# Antibody design against a Klebsiella oxytoca winged helix-turn-helix protein

The target is a winged helix-turn-helix domain-containing protein from Klebsiella oxytoca.

Target sequence: MDAYNSNKDAEIYGYCIGENIEFRVCPPVLVNICTGRSIRLRPTMARLLGYFLQHARDKLISDSRIVSDVFEQYGLKCSQQRLWQAVRALKEVLSKCGFKREFIMRIRNSGFTLSDERVVTLFLRDPFDNQEG

Starting antibody Fv, numbered sequentially along each chain: VH: EVQLVESGGGLIQPGGSLRLSCSASEFTISSYAITWVRQAPGKGLEWVSIIYPRGITFYADSVKGRFSISRDDSRNTLYLQMNSLRAEDTAVYYCARDLHKGKEVVLFVALDIWGQGTMVTVSS VL: QSALTQPPSASGSPGQSVTISCTGTRSDVLLLNYVSWYQQHPGKAPKLIISEVKKRPSGVPARFSGSKSGNRASLTVSGLQTEDEADYYCSSNSSILLGIVFGTGTKVTVL

Backbone model:
């Protein structure tokens, strides 16, 4: 019941992906903790990665939902080919940052799913404790 | 009184194993992130491990693969299983509580309740 | 490697002010966003005296104050008293994967 306080909306700082990768959301940066490599992400790619990570436990992340929520809501048109190219570019950036394992997997005729890599959401403040008055 | 009390320290040979316990009084241990912090004689503080309310754990590189943090919610007790002990593991081991109550992984912590510490000596 | 460097010692006479620095060595500008400070008397466990850069927990005297600028955090003890003689450690995180980082520690001596 306490989790439903009106001031419980916490800011997401970012995500921990596996053992070595941290994605920070503001500014959007992908960081390899072991090597120190960091890559600034452009806004649409950051939204795409954040969308995948936010839905990491879903069995299916459909093409139409990604197009709607990542592109069209922000005034961008996105064909199926453009979506595929955006995901490929995201996979390349993950690889350049040092994440070499398969993470974003295609489900034919449907959408995508994520591997069983550990994904941990990182908060600046716990939603329960952000009552500063 | 709100407190943490460590036990289980002692003298052990290199390569040995030891399990530390940390009992919490007057608060629910699973509602907070709880840490192990150690301090070698005459040295500074070194973080060892943390467990968050949902059971997610992290370890310092120096202990990863050798130490395991766990929690028994029915006994309101935290554990640190230490295997393959080395001389450099010699330290006073403290358990300490993050002051933030909640279930989410919060990046920044502040340790408001500390136990008295338990001494672990690893020597031939 | 510790990413937080403190001077090994600091001193002052009763009533004076002492400032202890805590300097981040990683390039992550968020390393010191939520700096905490701990006081440790000999043979005792550390005690939290400052959280979130400048917040004092209940029971901590107002003469303790904290601040941050860039990669440097500071603890100031104004109106120094003999019981303030202790070791002081800053702490923060640069990443959840690196965990909690403690500073190298500063021994404060009251002259």
């Amino acid at each position: 019941m306490d989790a439903y306080n009106s001031n419980k909306d916490a800011e997401i700082y970012g995500y921990c992906i596996g053992e070595n990768i941290e994605f920070r959301v503001c500014p959007p940066v992908l960081v390899n903790i072991c090597t120190g490599r960091s890559i600034r992400l452009r806004p649409t790619m950051a939204r795409l990665l954040g969308y995948f990570l936010q839905h990491a436990r879903d069995k299916l992340i459909s093409d139409s939902r990604i197009v709607s929520d990542v592109f069209e809501q922000y005034g961008l048109k996105c064909s199926q080919q453009r979506l595929w190219q955006a995901v490929r570019a995201l996979k390349e950036v993950l690889s350049k940052c040092g994440f070499k394992r398969e993470f974003i997997m295609r489900i034919r005729n449907s959408g995508f799913t994520l591997s069983d890599e550990r994904v941990v959401t990182l908060f600046l403040r716990d939603p329960f404790d952000n009552q500063e008055g | 009184e709100v407190q943490l009390v460590e036990s289980g320290g002692g003298l052990i040979q290199p390569g040995g194993s030891l399990r530390l316990s940390c009992s919490a009084s007057e608060f629910t241990i699973s509602s907070y992130a709880i840490t192990w912090v150690r301090q070698a004689p005459g040295k500074g503080l070194e973080w060892v491990s943390i467990i968050y309310p949902r059971g997610i754990t992290f370890y310092a590189d120096s202990v990863k693969g050798r130490f395991s943090i766990s929690r028994d919610d029915s006994r309101n007790t935290l554990y640190l299983q230490m295997n393959s002990l080395r001389a450099e593991d010699t330290a006073v081991y403290y358990c300490a509580r993050d002051l933030h109550k909640g279930k989410e992984v919060v990046l920044f912590v502040a340790l408001d309740i500390w136990g008295q510490g338990t001494m672990v000596t690893v020597s031939s | 490697q510790s990413a937080l460097t403190q001077p090994p010692s600091a001193s002052g006479s009763p009533g004076q002010s002492v400032t202890i620095s805590c300097t981040g060595t990683r390039s992550d500008v968020l390393l010191l966003n939520y700096v905490s400070w701990y006081q440790q008397h000999p043979g005792k466990a550390p005690k939290l005296i400052i959280s979130e850069v400048k917040k004092r927990p209940s029971g901590v005297p107002a003469r303790f104050s904290g601040s941050k600028s860039g990669n440097r955090a500071s603890l100031t003890v104004s109106g120094l008293q003999t019981e303030d003689e202790a070791d002081y450690y800053c702490s923060s995180n640069s990443s959840i994967l690196l965990g909690i980082v403690f500073g190298t520690g500063t021994k404060v001596t009251v002259l």

All structures and changes in binding described here come from computation, not measurement.

## 1. Heavy-chain Ile56Leu and Lys101Tyr, light-chain Tyr34Asn

Heavy-chain Ile56, in CDR-H2, rests against target Val120, while Lys101, in CDR-H3, grazes target Asp126 and Asp129. Light-chain Tyr34, in CDR-L1, meets target Leu124.

The mutant is less likely to bind, by the model, so the starting design remains the current lead. Leu56 keeps its contact, but Tyr101 and Asn34 only brush the target. The pose shifts, and heavy-chain Thr57 loses its backbone hydrogen bond to target Arg118. Small, polar asparagine may cover Leu124 poorly, though the replacements cannot be judged separately.

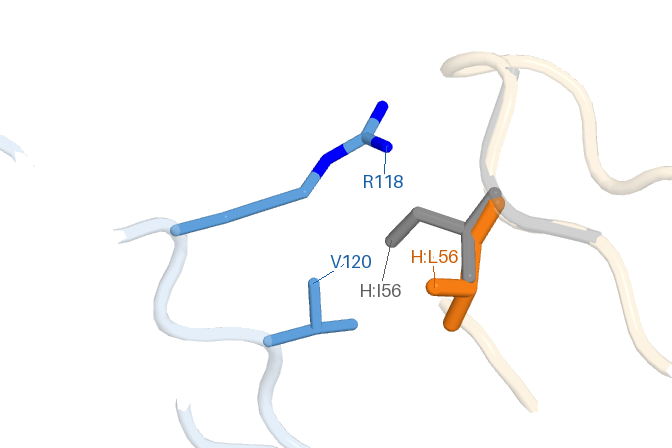
Heavy-chain Ile56Leu near target Arg118 and Val120, with the old binder laid onto the new pose, the old side chain gray, the new one orange and target residues blue. Each close-up shows one of several predicted models, with close polar atoms joined by dashes; the text counts only contacts that most of the models share.

## 2. Light-chain Ile96Pro

Ile96, in CDR-L3, lies against Cys16 and Leu122, both in target strands.

The modelled interaction gets stronger, and this mutant becomes the current lead. Pro96 keeps the Leu122 contact but not the one with Cys16, and heavy-chain Phe58 now reaches target Val120. Proline may steady the loop while still offering a nonpolar surface.

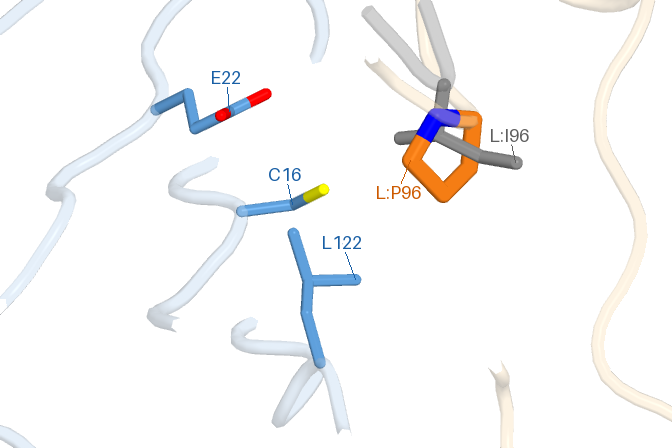
Light-chain Ile96Pro with target Cys16, Glu22 and Leu122.

## 3. Heavy-chain Glu104His

Glu104, in CDR-H3, leans on Phe123 in a target loop.

The replacement is predicted to be harmless but no real help, and it is not kept. His104 also meets Phe123, and heavy-chain Val105 picks up target Leu122. The negative charge appears dispensable.

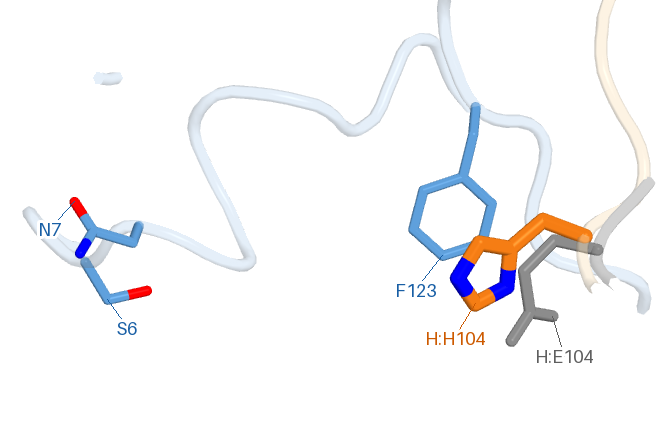
Heavy-chain Glu104His with target Ser6, Asn7 and Phe123.

## 4. Heavy-chain Glu104His, light-chain Tyr34Phe

In the current lead, heavy-chain Glu104 touches target Phe123, and light-chain Tyr34 has no stable contact.

Together the replacements are computed to be favorable, and both are carried forward. Phe34 settles against target Leu124. His104 extends to target Asp126 and Pro127, with a backbone hydrogen bond to Asp126. Heavy-chain Val105 gains target Leu122, Leu107 gains Leu124, and Phe108 forms a backbone-to-backbone hydrogen bond with Leu124.

Since histidine alone made no difference, Phe34 probably supplies the benefit, by itself or in cooperation with it. A ring without the hydroxyl may suit the nonpolar leucine better.

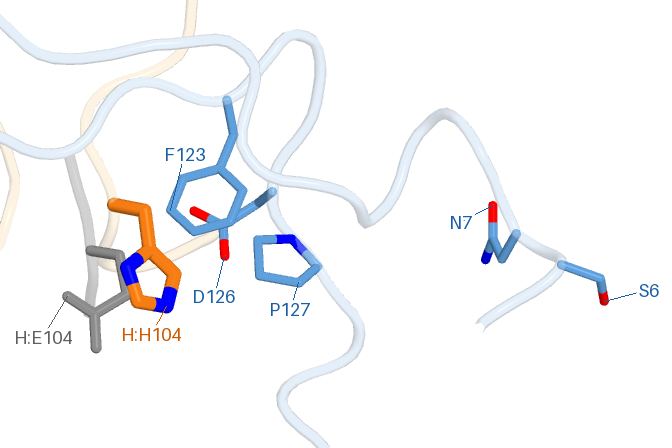
Heavy-chain Glu104His with target Phe123, Asp126 and Pro127.

## 5. Heavy-chain Gly102Asn, light-chain Phe34Gln and Leu97His

Heavy-chain Gly102 skims target Asp126. Light-chain Phe34 covers target Leu124, and Leu97, in CDR-L3, sits against target Cys16, Glu19, Asn20 and Ile33.

By the model, this mutant is far less likely to bind, and it is dropped. It cannot be placed reliably, so its contacts are unknown. Making two hydrophobic contact residues more polar is a plausible cause, as is losing glycine's flexibility.

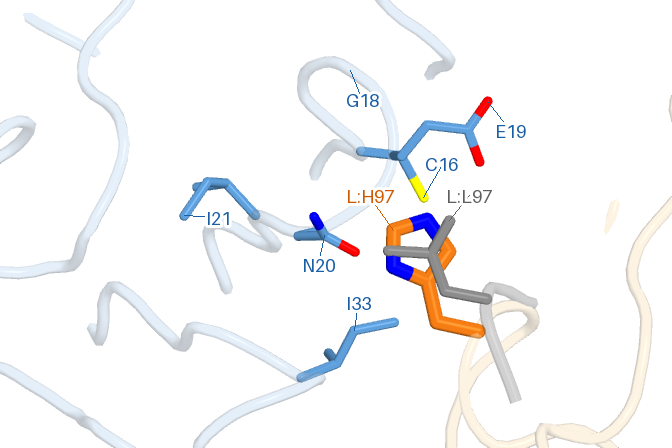
Light-chain Leu97His with target Cys16, Glu19, Asn20 and Ile33.

## 6. Heavy-chain His104Lys and Leu107Phe, light-chain Ser94Gln

Heavy-chain His104 contacts target Phe123, Asp126 and Pro127. Leu107 touches target Tyr13 and Leu124 and bonds to the Phe123 backbone. Light-chain Ser94 just reaches target Glu22.

The set is predicted to be very harmful and is discarded. Lys104 retains only Phe123, Phe107 loses Leu124, and Gln94 remains peripheral. Also gone are heavy-chain Phe108's backbone bond to Leu124 and light-chain Glu52's salt bridge to target Arg125. CDR-H3 seems to fit the target loop less closely, but no single replacement can be blamed.

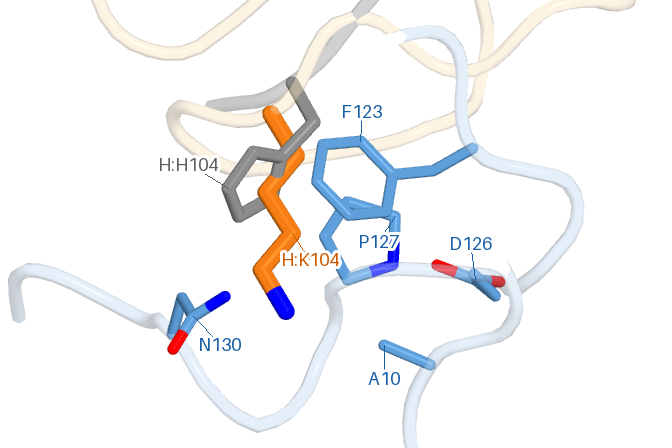
Heavy-chain His104Lys with target Phe123, Asp126 and Pro127.

## 7. Light-chain Ser95Thr

Ser95, in CDR-L3, hydrogen-bonds to Glu22 on a target strand.

The modelled interaction gets much weaker, so serine stays. Thr95 preserves the bond, and heavy-chain Lys101 gains a backbone hydrogen bond to target Asp129. Light-chain Pro96 loses target Cys16, which it touches again in the current lead. These small changes do not explain so large a drop, though the added methyl group may crowd the loop.

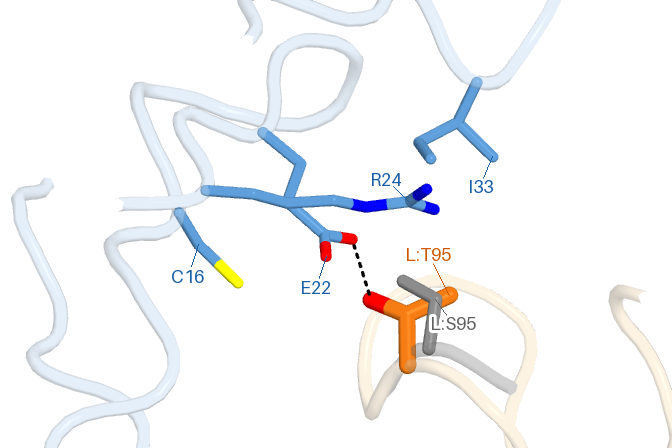
Light-chain Ser95Thr with target Cys16, Glu22, Arg24 and Ile33.

## 8. Heavy-chain Lys101Leu, light-chain Ser95Asp

Heavy-chain Lys101 has only a glancing contact with target Asp126, while light-chain Ser95 bonds to target Glu22.

This pair is computed to be strongly unfavorable, and neither replacement is kept. The antibody adopts a different pose, with Leu101 against target Leu124 and Asp95 grazing target Ser38. Aspartate cannot ordinarily donate a hydrogen bond and would repel Glu22, which may contribute, although Leu101's role is unresolved.

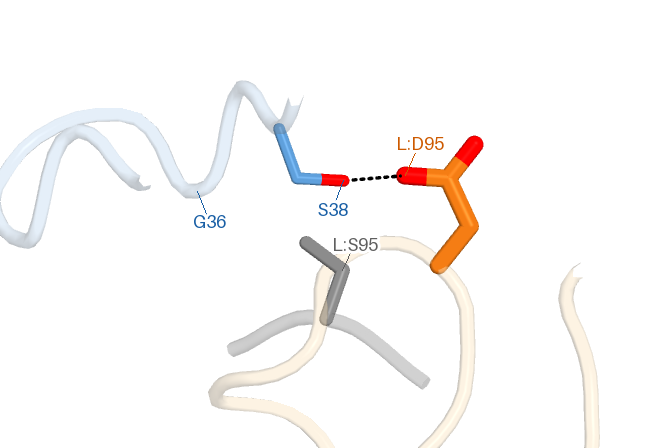
Light-chain Ser95Asp near target Gly36 and Ser38, with the old binder laid onto the new pose.

## 9. Light-chain Ser95Leu

Here leucine replaces the serine whose hydroxyl meets target Glu22.

Binding becomes much less likely, by the model, and the current lead stands. Leu95 loses the bond and only brushes target Arg24. The pose shifts: light-chain Pro96 gains target Ile33, but heavy-chain Lys103 and His104 lose their backbone bonds to target Asp126. Taken with threonine and aspartate, this suggests that the site needs both a hydroxyl and very little bulk.

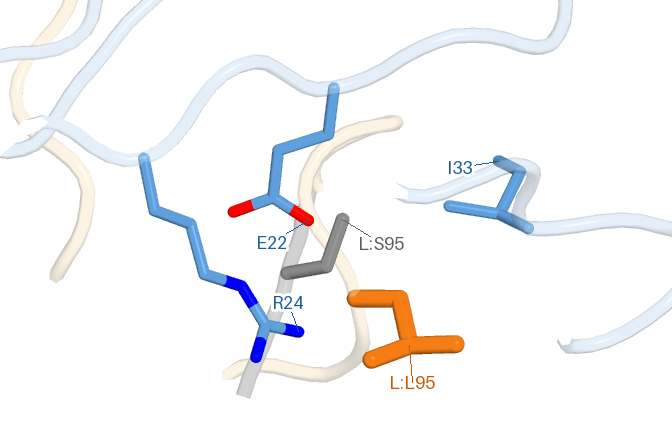
Light-chain Ser95Leu with target Glu22, Arg24 and Ile33.

## 10. Heavy-chain Val105Met, light-chain Leu31Phe and Pro96Ala

Heavy-chain Val105 nestles against target Val120 and Leu122 and pairs with the Phe123 backbone. Light-chain Pro96 touches target Cys16 and Leu122, while Leu31 makes no lasting contact.

The predicted effect is severely harmful, and the mutant is set aside. No dependable pose emerges. A longer methionine and a less rigid alanine could both disturb the fit around Leu122, but a role for Phe31 cannot be excluded.

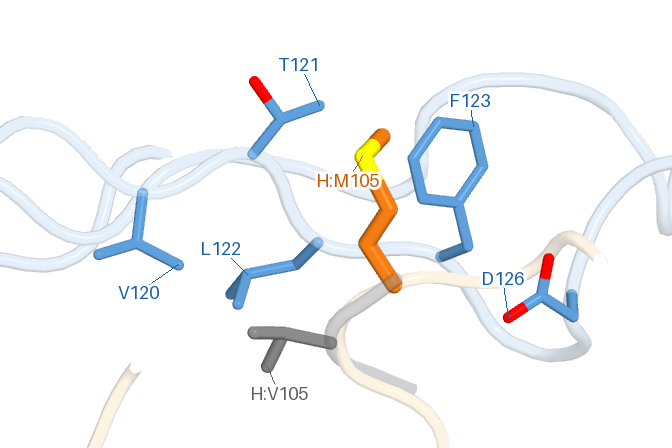
Heavy-chain Val105Met near target Val120, Leu122 and Phe123, with the mutant laid onto the earlier design's pose.

## 11. Heavy-chain Lys103Asp and His104Glu, light-chain Leu97Thr

Heavy-chain Lys103 and His104 both make backbone hydrogen bonds to target Asp126. Light-chain Leu97 covers target Cys16, Glu19, Asn20 and Ile33.

The modelled interaction weakens sharply, leaving the current lead in place. Asp103 has no stable contact, Glu104 holds only target Phe123, and Thr97 makes only faint contact with Cys16 and Glu19. As the pose shifts, heavy-chain Phe58, Val105 and Val106 lose contacts too. Added negative charge near Asp126 and a smaller residue at light-chain 97 may both matter.

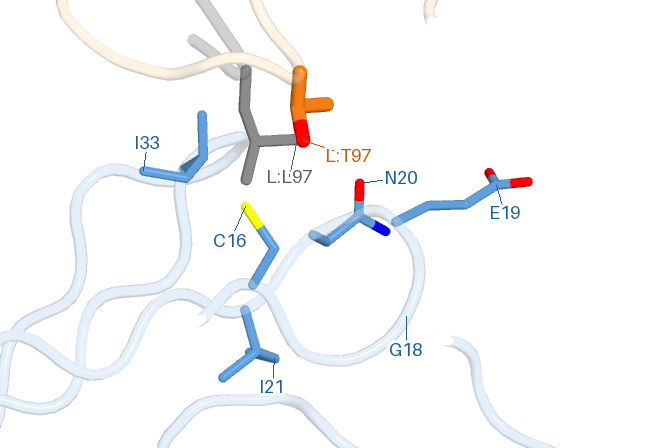
Light-chain Leu97Thr with target Cys16, Glu19, Asn20 and Ile33.

## 12. Light-chain Leu30Gly, Ser94Val and Leu97Phe

Leu30, in CDR-L1, makes no consistent contact, and Ser94 skims target Glu22. Leu97 occupies the patch formed by target Cys16, Glu19, Asn20 and Ile33.

The combination is predicted to be helpful and becomes the current lead. Phe97 keeps leucine's contacts and adds target Gly18 and Ile21. Gly30 stays off the interface, and Val94 grazes target Arg24. Light-chain Ser95 gains target Ile33 and heavy-chain His104 adds a hydrogen bond to target Asp126, while heavy-chain Phe58 loses target Val120 and Val105 loses target Leu122. The ring's broader coverage is a likely contributor, though Phe97 is never introduced alone.

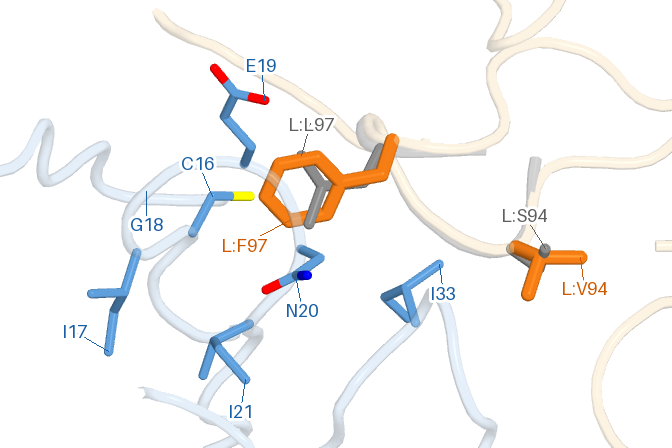
Light-chain Leu97Phe and Ser94Val with target Cys16, Gly18, Glu19, Asn20, Ile21 and Ile33.

## 13. Light-chain Phe97Trp

Phe97 spans target Cys16, Gly18 through Ile21, and Ile33.

Tryptophan is computed to be highly unfavorable, so phenylalanine remains. Trp97 loses Asn20 and Ile21, and nearby light-chain Ser95 no longer bonds to target Glu22. The larger ring probably exceeds the available space and disturbs the loop.

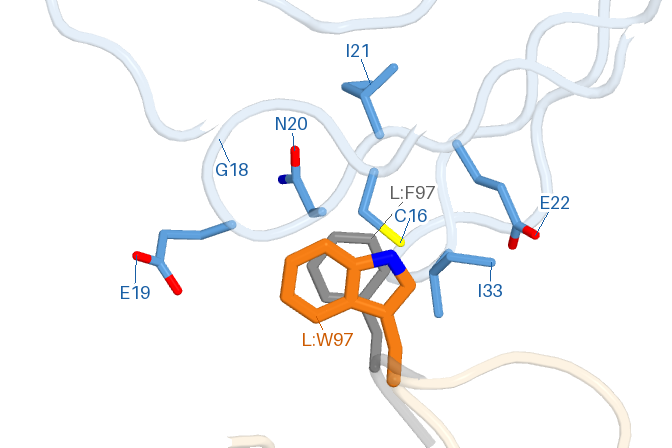
Light-chain Phe97Trp with target Cys16, Asn20, Ile21, Glu22 and Ile33.

## 14. Heavy-chain Leu107Val

Leu107 contacts target Tyr13 and Leu124 and hydrogen-bonds to the backbones of target Phe123 and Leu124.

The model makes this mutant less likely to bind, and it is not adopted. Val107 keeps Tyr13 and the Phe123 bond but loses Leu124. Heavy-chain Val105 regains target Leu122, yet His104 loses a hydrogen bond to target Asp126, Val106 leaves target Arg125, and Phe108 loses its Leu124 bond. Phenylalanine also lost Leu124 in mutant 6, so leucine's shape may matter more than hydrophobicity alone.

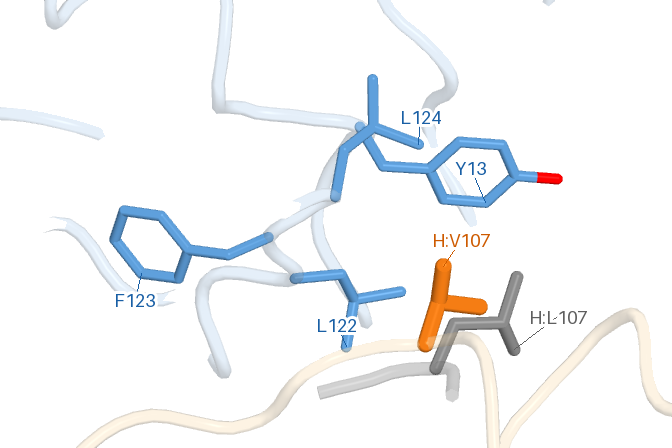
Heavy-chain Leu107Val with target Tyr13, Leu122, Phe123 and Leu124.

## The resulting design

The best design is mutant 12, carrying heavy-chain Glu104His and light-chain Leu30Gly, Tyr34Phe, Ser94Val, Ile96Pro and Leu97Phe. Its interface is modelled confidently, and it is predicted to be far more likely to bind than the starting antibody.

Final sequence: VH: EVQLVESGGGLIQPGGSLRLSCSASEFTISSYAITWVRQAPGKGLEWVSIIYPRGITFYADSVKGRFSISRDDSRNTLYLQMNSLRAEDTAVYYCARDLHKGKHVVLFVALDIWGQGTMVTVSS VL: QSALTQPPSASGSPGQSVTISCTGTRSDVGLLNFVSWYQQHPGKAPKLIISEVKKRPSGVPARFSGSKSGNRASLTVSGLQTEDEADYYCSSNVSPFLGIVFGTGTKVTVL

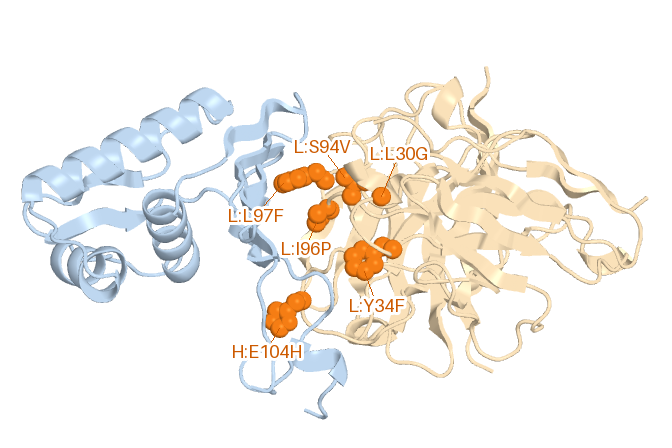
The whole final complex, with the target pale blue, the binder pale orange and side chains that differ from the start as orange spheres.

## What the target wants

The predictions favor a CDR-H3 that follows target Phe123 through Asp126, held by backbone hydrogen bonds from heavy-chain 103, 104, 105, 107 and 108. Leucine suits heavy-chain 107, and histidine at 104 works alongside light-chain Phe34, whose nonpolar ring covers target Leu124. Light-chain Glu52 supplies a salt bridge to target Arg125, while heavy-chain Ile56 and Val105 cover target Val120.

In CDR-L3, the predictions favor serine at light-chain 95 for target Glu22, proline at 96 against target Cys16 and Leu122, and a phenylalanine-sized hydrophobic residue at 97 between target Cys16, Ile21 and Ile33.

They argue against enlarging light-chain 95, placing tryptophan at 97 or shortening heavy-chain 107. With less certainty, because the replacements came in groups, they also disfavor polar residues at light-chain 34 and 97 and acidic ones facing target Glu22 or Asp126.